# Fitting a nanobody to an acidic face of nickel superoxide dismutase

A helical surface rich in aspartate, glutamate and glutamine poses a chemical problem. Water already solvates these side chains well, so a binder must repay the cost of displacing it with salt bridges, hydrogen bonds and close packing. Our target, nickel superoxide dismutase, presents such a surface to a nanobody.

Target sequence: MLARLFAPKVKVSAHCDLPCGVYDPAQARIEAQSVKAVQEKFQANEDPHFRARAIVIKEQRAELVKHHLSVLWSDYFKAPHFEKYPQLHQLFNDALKAGSAAKASTDPATGQKLLDLIDQIDAIFQETKKA

Starting nanobody: QVQLQESGGGLVQAGGSLRLSCAASGRTESILHMGWFRKAPGKEREFVAAINLISDDTYYADSVKGRFAFSRDNAKNTVYLQMNSLKPEDTAVYYCVAGKRYTDDYYDENKYNYWGQGTQVTVSS

Folding the sequences together gives this model.
């Protein structure tokens, strides 16, 4: 079909062949905000039962952050994105390491570092939506 | 955790030029956009210019478009505002600003997390 051969750009520019709208860095950000909030509450309350629950919740939410970041890294971003943004692989690696650090710590600074890295990924994500 | 230091302000005659510099230090990797706001006596603080550090796109207030030019030096974490064809109306304290979250609204002061101390620009007639 000559018409299809002359119109592949339109099909590609219509974007995803997969579930559209499933990818959003806000999913990771929401869970990372929960991690930081729980870390702050842990610091403000010394009750042992409260602290035990806080650690369980913190670790569960930190794993969700890492899951959402991994999905973006492996499924949303494609080779052309990594070519245009050469820092992107390192940024994801740093963000996942920050997720592990926030999981292992009650210091809210670790949650904030994770949030900052998510915001950097989000900025690249938003640029890819424009192009 | 980010500090912004302006320099390059001063007194200049109308029609002259100045180059403002803003050096960022601290956790500069978290900065996603930078810009300039200004405050003139008797006026509200207003947007002047911004740059998206991911795309290098620049944005200007209508009052300065074509006269002011934004540039940066990635190696030094420094941005520059070249101000040409200066007018007495450009007299103000100029604040370097930086934000750590994506925005498509650079005119909004609330999109900037970090603010410098300001540098005075005075344009005499």
């Amino acid at each position: 079909m000559l018409a299809r051969l002359f119109a592949p750009k339109v099909k590609v520019s219509a974007h995803c062949d997969l579930p559209c709208g499933v990818y959003d860095p806000a999913q990771a950000r929401i869970e990372a905000q929960s991690v930081k909030a729980v870390q702050e509450k842990f610091q403000a309350n010394e009750d042992p039962h409260f602290r035990a629950r806080a650690i369980v919740i913190k670790e569960q939410r930190a794993e969700l952050v890492k899951h959402h970041l991994s999905v973006l890294w492996s499924d949303y971003f494609k080779a052309p994105h990594f070519e245009k943004y050469p820092q992107l692989h390192q940024l994801f690696n740093d963000a996942l390491k920050a997720g592990s650090a926030a999981k292992a710590s009650t210091d809210p600074a670790t949650g904030q570092k994770l949030l900052d890295l998510i915001d950097q990924i989000d900025a690249i994500f938003q640029e890819t939506k424009k192009a | 955790q980010v500090q912004l230091q302006e320099s390059g302000g001063g007194l200049v005659q109308a029609g002259g030029s100045l180059r403002l510099s803003c050096a960022a230090s601290g956790r500069t990797e978290s900065i996603l956009h930078m810009g300039w706001f200004r405050k003139a006596p008797g006026k509200e603080r207003e947007f002047v210019a911004a740059i998206n550090l991911i795309s290098d796109d620049t944005y200007y207030a209508d009052s300065v478009k074509g006269r002011f030019a934004f540039s940066r030096d990635n190696a030094k974490n420094t941005v520059y505002l070249q101000m040409n064809s200066l007018k007495p109306e450009d007299t103000a304290v100029y604040y370097c600003v930086a934000g750590k979250r994506y925005t498509d609204d650079y005119y909004d002061e609330n999109k900037y997390n970090y603010w410098g101390q300001g540098t005075q620009v005075t344009v005499s007639s």

All structures and outcomes here are computed, and none has been confirmed by experiment. Numbering runs sequentially along each chain and follows no antibody scheme.

In the starting CDR1 loop, R27 forms a salt bridge with target D116, E29 makes a backbone hydrogen bond to target Q120, and L32 rests against target Q120 and A123. In CDR2, N52 hydrogen-bonds to target E127, D57 sits near that same acid, and I54 touches target Y85, I124 and E127. In CDR3, K100 pairs with target D116, R101 pairs with target D119 beside target R29, and Y102 lies against target Q126 and K130.

## Variant 1: E29Q, I54S and Y102K

With E29Q, I54S and Y102K, predicted affinity for the target falls sharply. The variant has no reliable pose, so its contacts are unknown. Serine is much smaller than I54 and lysine lacks the ring of Y102, so lost packing in two loops is a plausible cause. The starting design stays.

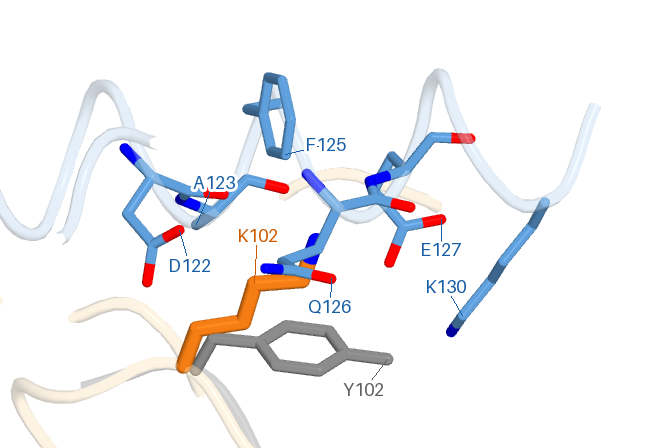
Y102K is overlaid on the earlier pose near target Q126 and K130, with the old side chain gray, the new one orange and target residues blue. Each close-up shows one of several predicted models, with close polar atoms joined by dashes; the text follows the consensus of the predictions, so the two can differ.

## Variant 2: R27P and R101K

If R27P and R101K go ahead, the starting design is expected to remain the better binder, and it is kept. The variant's placement is uncertain. Proline cannot replace the salt bridge from R27 to target D116, and lysine offers target D119 fewer hydrogen-bond donors than arginine, but these effects cannot be separated.

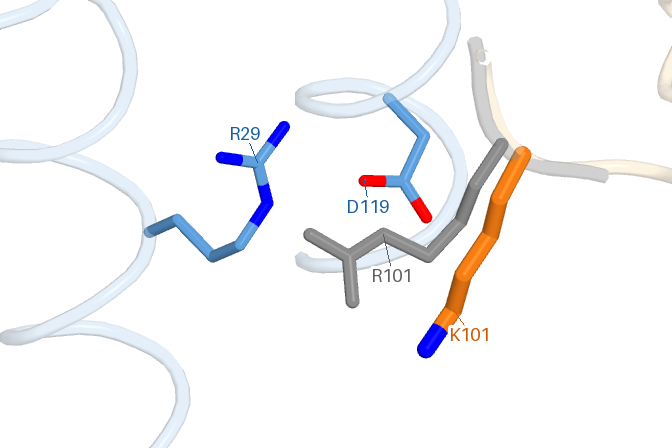
R101K is shown with target R29 and D119.

## Variant 3: N52R, T58I and T103D

In our computational screen, N52R, T58I and T103D are predicted to weaken binding greatly, and are dropped. No dependable pose emerges. Of the original residues, only N52 has a steady contact, its hydrogen bond to target E127. Arginine complements that charge but may be too long for the space.

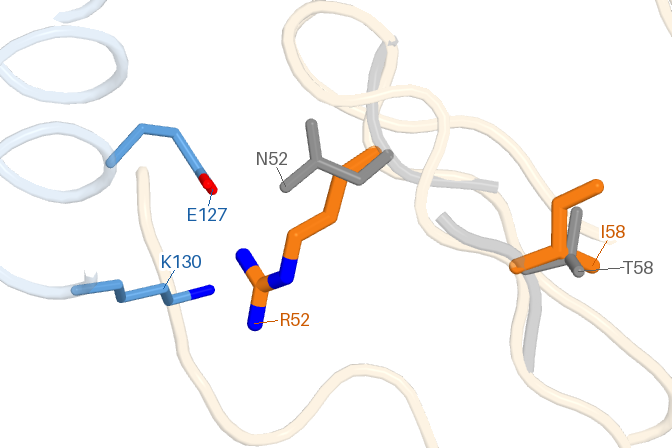
N52R and T58I are overlaid on the earlier pose beside target E127 and K130.

## Variant 4: R101K and Y102W

With R101K and Y102W, modelled affinity rises greatly. K101 still touches target D119, giving up the salt bridge but also the close approach to positively charged target R29. W102 lies against target A123 and Q126, where tyrosine met Q126 and K130.

Alanine offers a small nonpolar patch on this polar helix, and the broad indole ring may cover it well, although this pair of changes isolates neither. Both carry forward into the best design so far.

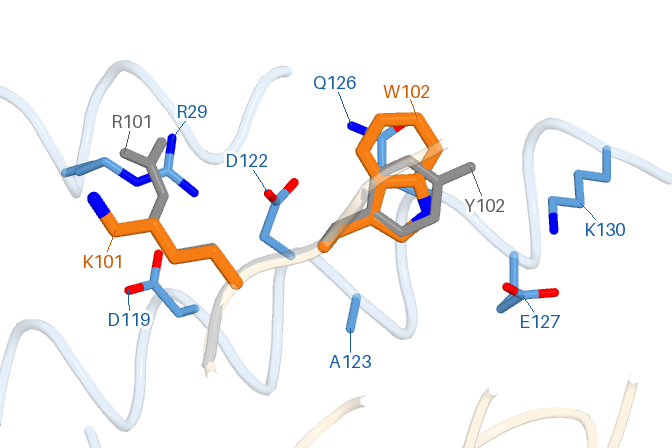
Y102W and R101K are shown with target R29, D119, A123 and Q126.

## Variant 5: E29D and W102Y

If E29D and W102Y are made, the best design so far is predicted to remain much the stronger binder. Either acid at binder position 29 only grazes target Q120, and tyrosine meets target A123 and Q126 just as tryptophan does. The contacts therefore do not explain the loss, though the smaller ring may bury less surface. Neither change is kept.

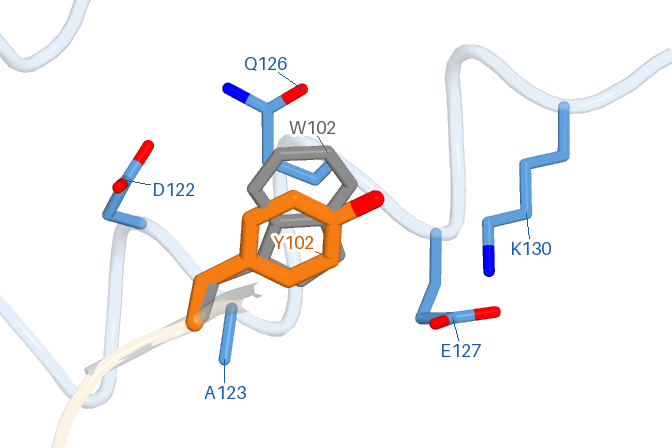
W102Y is shown with target A123, Q126 and their neighbours.

## Variant 6: E29D, W102Y and Y106F

The screen predicts much weaker binding for E29D, W102Y and Y106F, so they are set aside. Binder positions 29 and 102 keep their partners, and neither ring at 106 steadily touches the target. Elsewhere, binder D104 gains a salt bridge to target K130, and binder D57 no longer crowds target E127. Charge pairing that looks more attractive evidently does not rescue this combination.

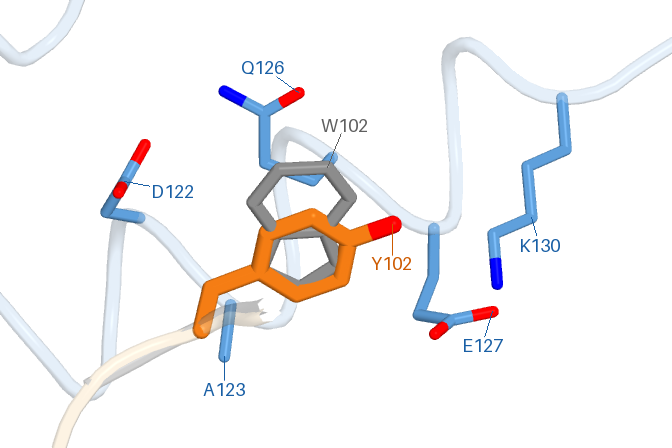
W102Y appears beside target A123, Q126, E127 and K130.

## Variant 7: S30I, K101R and Y106F

With S30I, K101R and Y106F, computed affinity drops steeply, and the variant is discarded. Beforehand, S30 brushes target Q120, K101 touches target D119, and Y106 has no stable partner. Without a trustworthy new pose, the contacts cannot tell us which change is responsible.

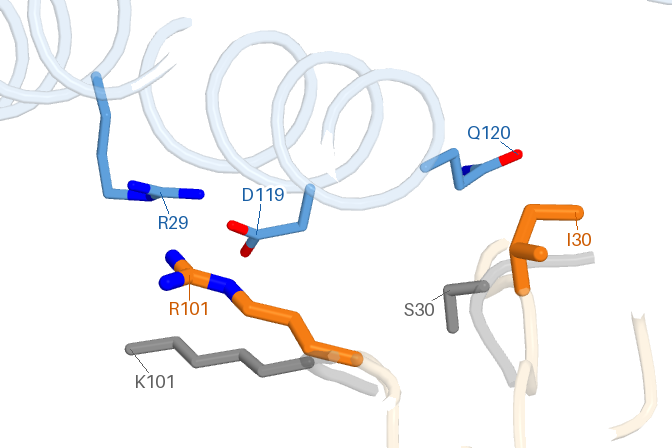
S30I and K101R are overlaid on the earlier pose with target R29, D119 and Q120.

## Variant 8: R27N, E29Q and L32D

If R27N, E29Q and L32D go ahead, the best design so far is expected to bind far better than the result, so it stays. The new pose is unresolved. Asparagine lacks the charge that pairs R27 with target D116, while aspartate puts a carboxylate where L32 covers target Q120 and A123. Both plausibly suit an acidic surface poorly.

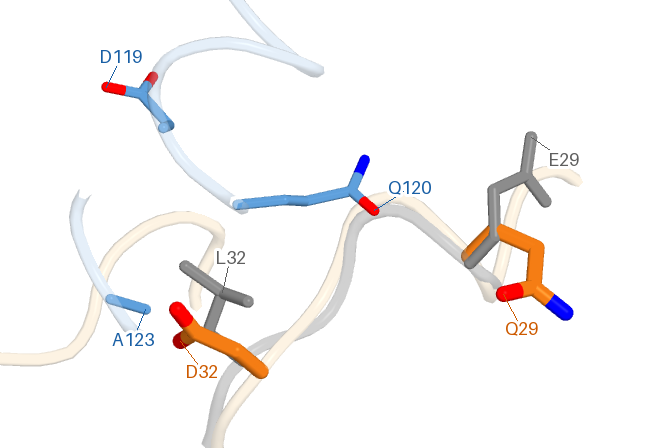
L32D and E29Q are overlaid on the earlier pose near target D119, Q120 and A123.

## Variant 9: K100R, W102Y and Y106P

In the screen, K100R, W102Y and Y106P are predicted to weaken binding severely, and none is retained. The salt bridge from K100 to target D116 gives way to glancing arginine contacts with target Q112, D116 and D119, so conserving charge need not conserve an interaction. Y102 touches target A123, Q126 and K130. P106 makes no steady contact but could alter the loop's shape.

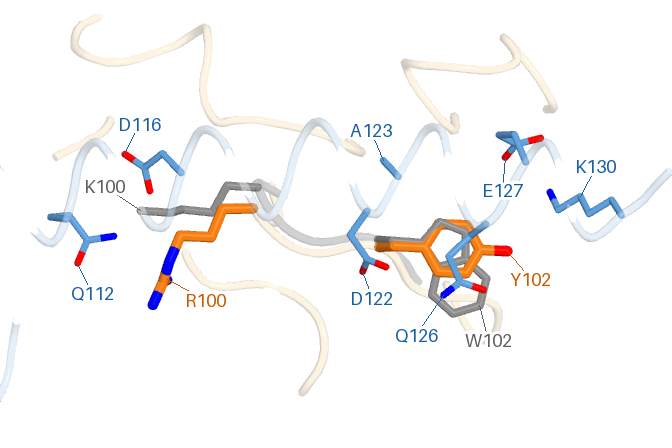
W102Y and K100R are shown with target Q112, D116, A123, Q126 and K130.

## Variant 10: R27Y and S55T

With R27Y and S55T, predicted affinity falls. Y27 lies against target Q112 and D116, with a hydrogen bond to D116 replacing the salt bridge. T55 meets target Y85, whereas serine only skimmed target E127.

The binder also shifts. Its I54 leaves target E127 for Q120 and A123 and gains a backbone hydrogen bond to target Q87, while L32 loses target A123 and K100 loses its bridge to target D116. The new contacts may not repay two lost salt bridges. The variant is dropped.

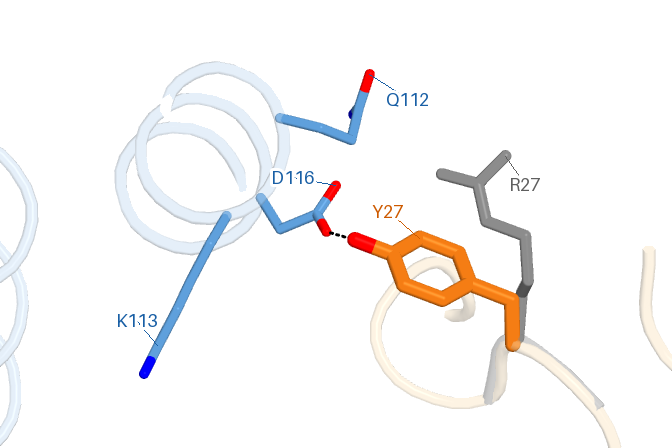
R27Y is shown near target Q112, K113 and D116, with the old binder overlaid on the new pose.

## Variant 11: L32M and S55L

If L32M and S55L are introduced, the best design so far keeps a wide lead in predicted binding, and keeps its place. The variant cannot be positioned reliably. Flexible methionine may fit target Q120 and A123 less snugly than L32, and leucine at 55 puts hydrocarbon where serine grazed charged target E127.

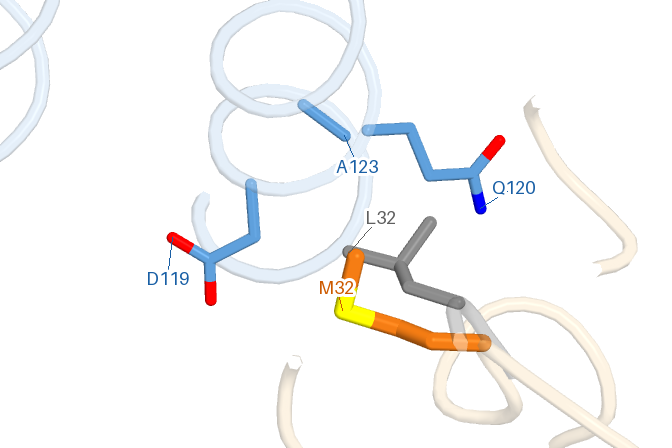
L32M is shown with target D119, Q120 and A123.

## Variant 12: S30W and K100Q

Our screen predicts that S30W and K100Q weaken binding, so neither carries forward. Where serine only brushed target Q120, W30 covers target D116, L117 and Q120 and makes a backbone hydrogen bond to Q120. However, Q100 loses the salt bridge to target D116 and scarcely reaches D119, and binder L32 loses target Q120. These losses may outweigh the added packing.

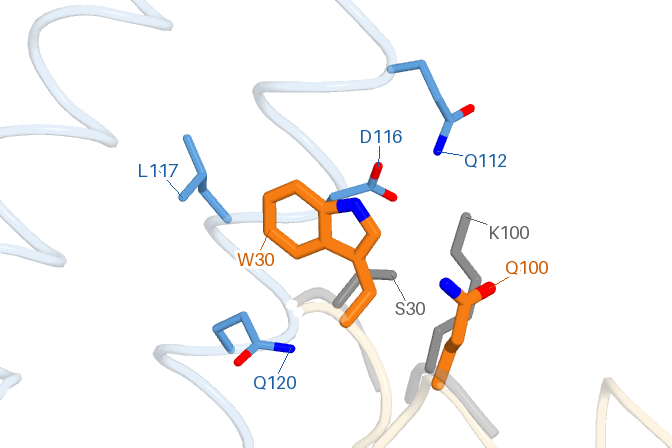
S30W and K100Q are shown with target Q112, D116, L117 and Q120.

## Variant 13: E29N, S55R and W102Q

With E29N, S55R and W102Q, expected affinity falls a long way, and the changes are rejected. No clear pose is found. E29 and S55 touch the target only lightly beforehand, so removing the ring that covers target A123 and Q126 is the likeliest cause, though an unproven one.

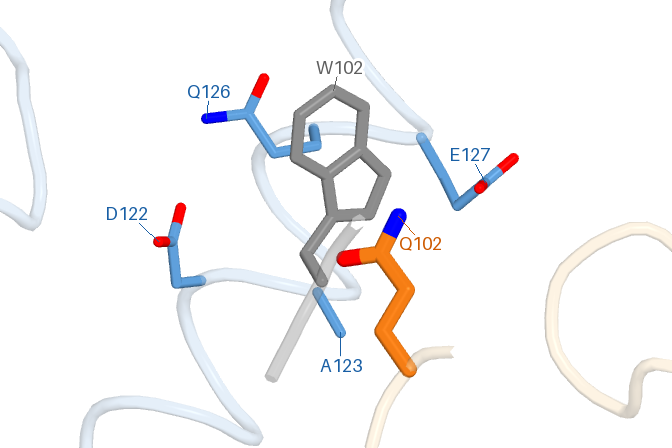
W102Q is shown with target D122, A123, Q126 and E127.

## Variant 14: R27K, L32P and S55F

If R27K, L32P and S55F go ahead, the best design so far is predicted to bind far more strongly than the variant, and so remains. The new contacts are uncertain. Lysine may not reach target D116 as R27 does, proline may distort the loop over target Q120 and A123, and phenylalanine adds bulk near target E127.

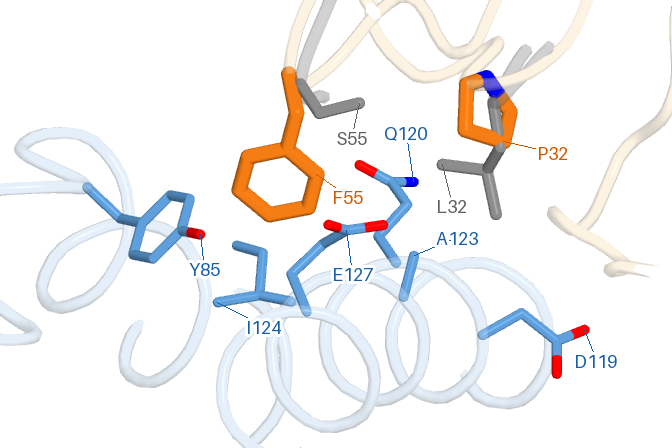
S55F and L32P are overlaid on the earlier pose with target Y85, Q120, A123 and E127.

## Variant 15: S55K, Y59K and K101N

In the screen, S55K, Y59K and K101N are predicted to weaken binding greatly, and are left behind. There is no convincing pose to inspect. K55 could attract target E127, but K59 could repel target K130, which Y59 grazes, and N101 may be too short to touch target D119. Even an acidic face has basic residues to accommodate.

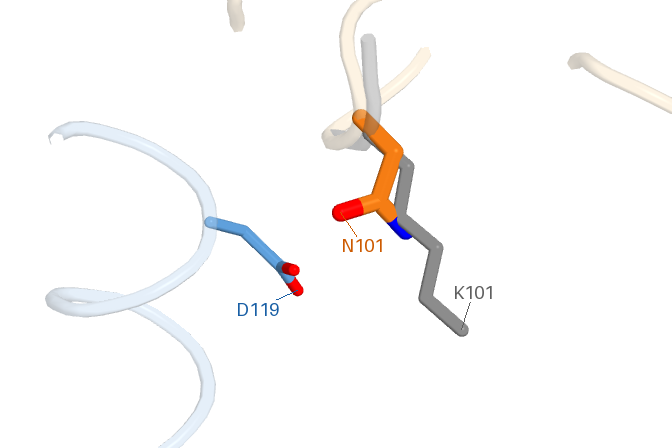
K101N is overlaid on the earlier pose beside target D119.

## Variant 16: E29D, S30I and K101R

With E29D, S30I and K101R, predicted affinity rises, and all three changes are kept. D29 still only grazes target Q120. I30 now rests against target D116, and R101 regains its salt bridge to target D119 despite lying against positively charged target R29.

Added packing and charge pairing plausibly help. Yet S30I and K101R also occur in variant 7, which fares far worse with Y106F in place of E29D. Context matters here in a way the contacts do not explain.

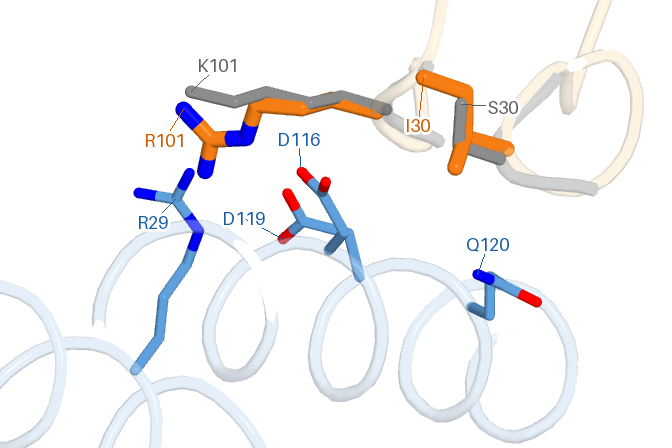
K101R and S30I are shown with target R29, D116, D119 and Q120.

## The resulting design

Variant 16 is the best overall. It differs from the start by E29D, S30I and Y102W, has a confidently modelled interface, and is predicted to bind far better.

Final nanobody: QVQLQESGGGLVQAGGSLRLSCAASGRTDIILHMGWFRKAPGKEREFVAAINLISDDTYYADSVKGRFAFSRDNAKNTVYLQMNSLKPEDTAVYYCVAGKRWTDDYYDENKYNYWGQGTQVTVSS

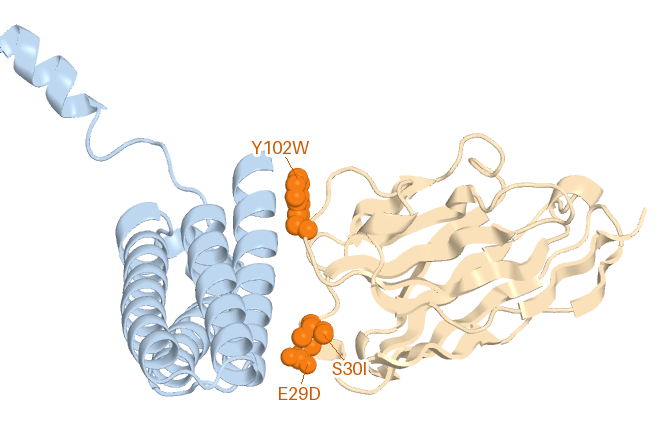
The final complex shows the target in pale blue and the binder in pale orange, with side chains that differ from the start as orange spheres.

## What this target wants from a binder

The predictions favor positive side chains facing the target's aspartates: R27 and K100 at target D116, and R101 at target D119, although lysine also serves at 101. They favor nonpolar packing alongside, with I30 on target D116, L32 on target Q120 and A123, and W102 on target A123 and Q126. In CDR2, the favored design keeps N52 and I54 against target E127, while D57, though close to that acid, pairs with target K130.

The predictions argue against shrinking W102, replacing L32, or trading the salt bridges to target D116 for extra packing. Every variant that does so fares worse, but each carries several changes, so these preferences are inferences from combinations.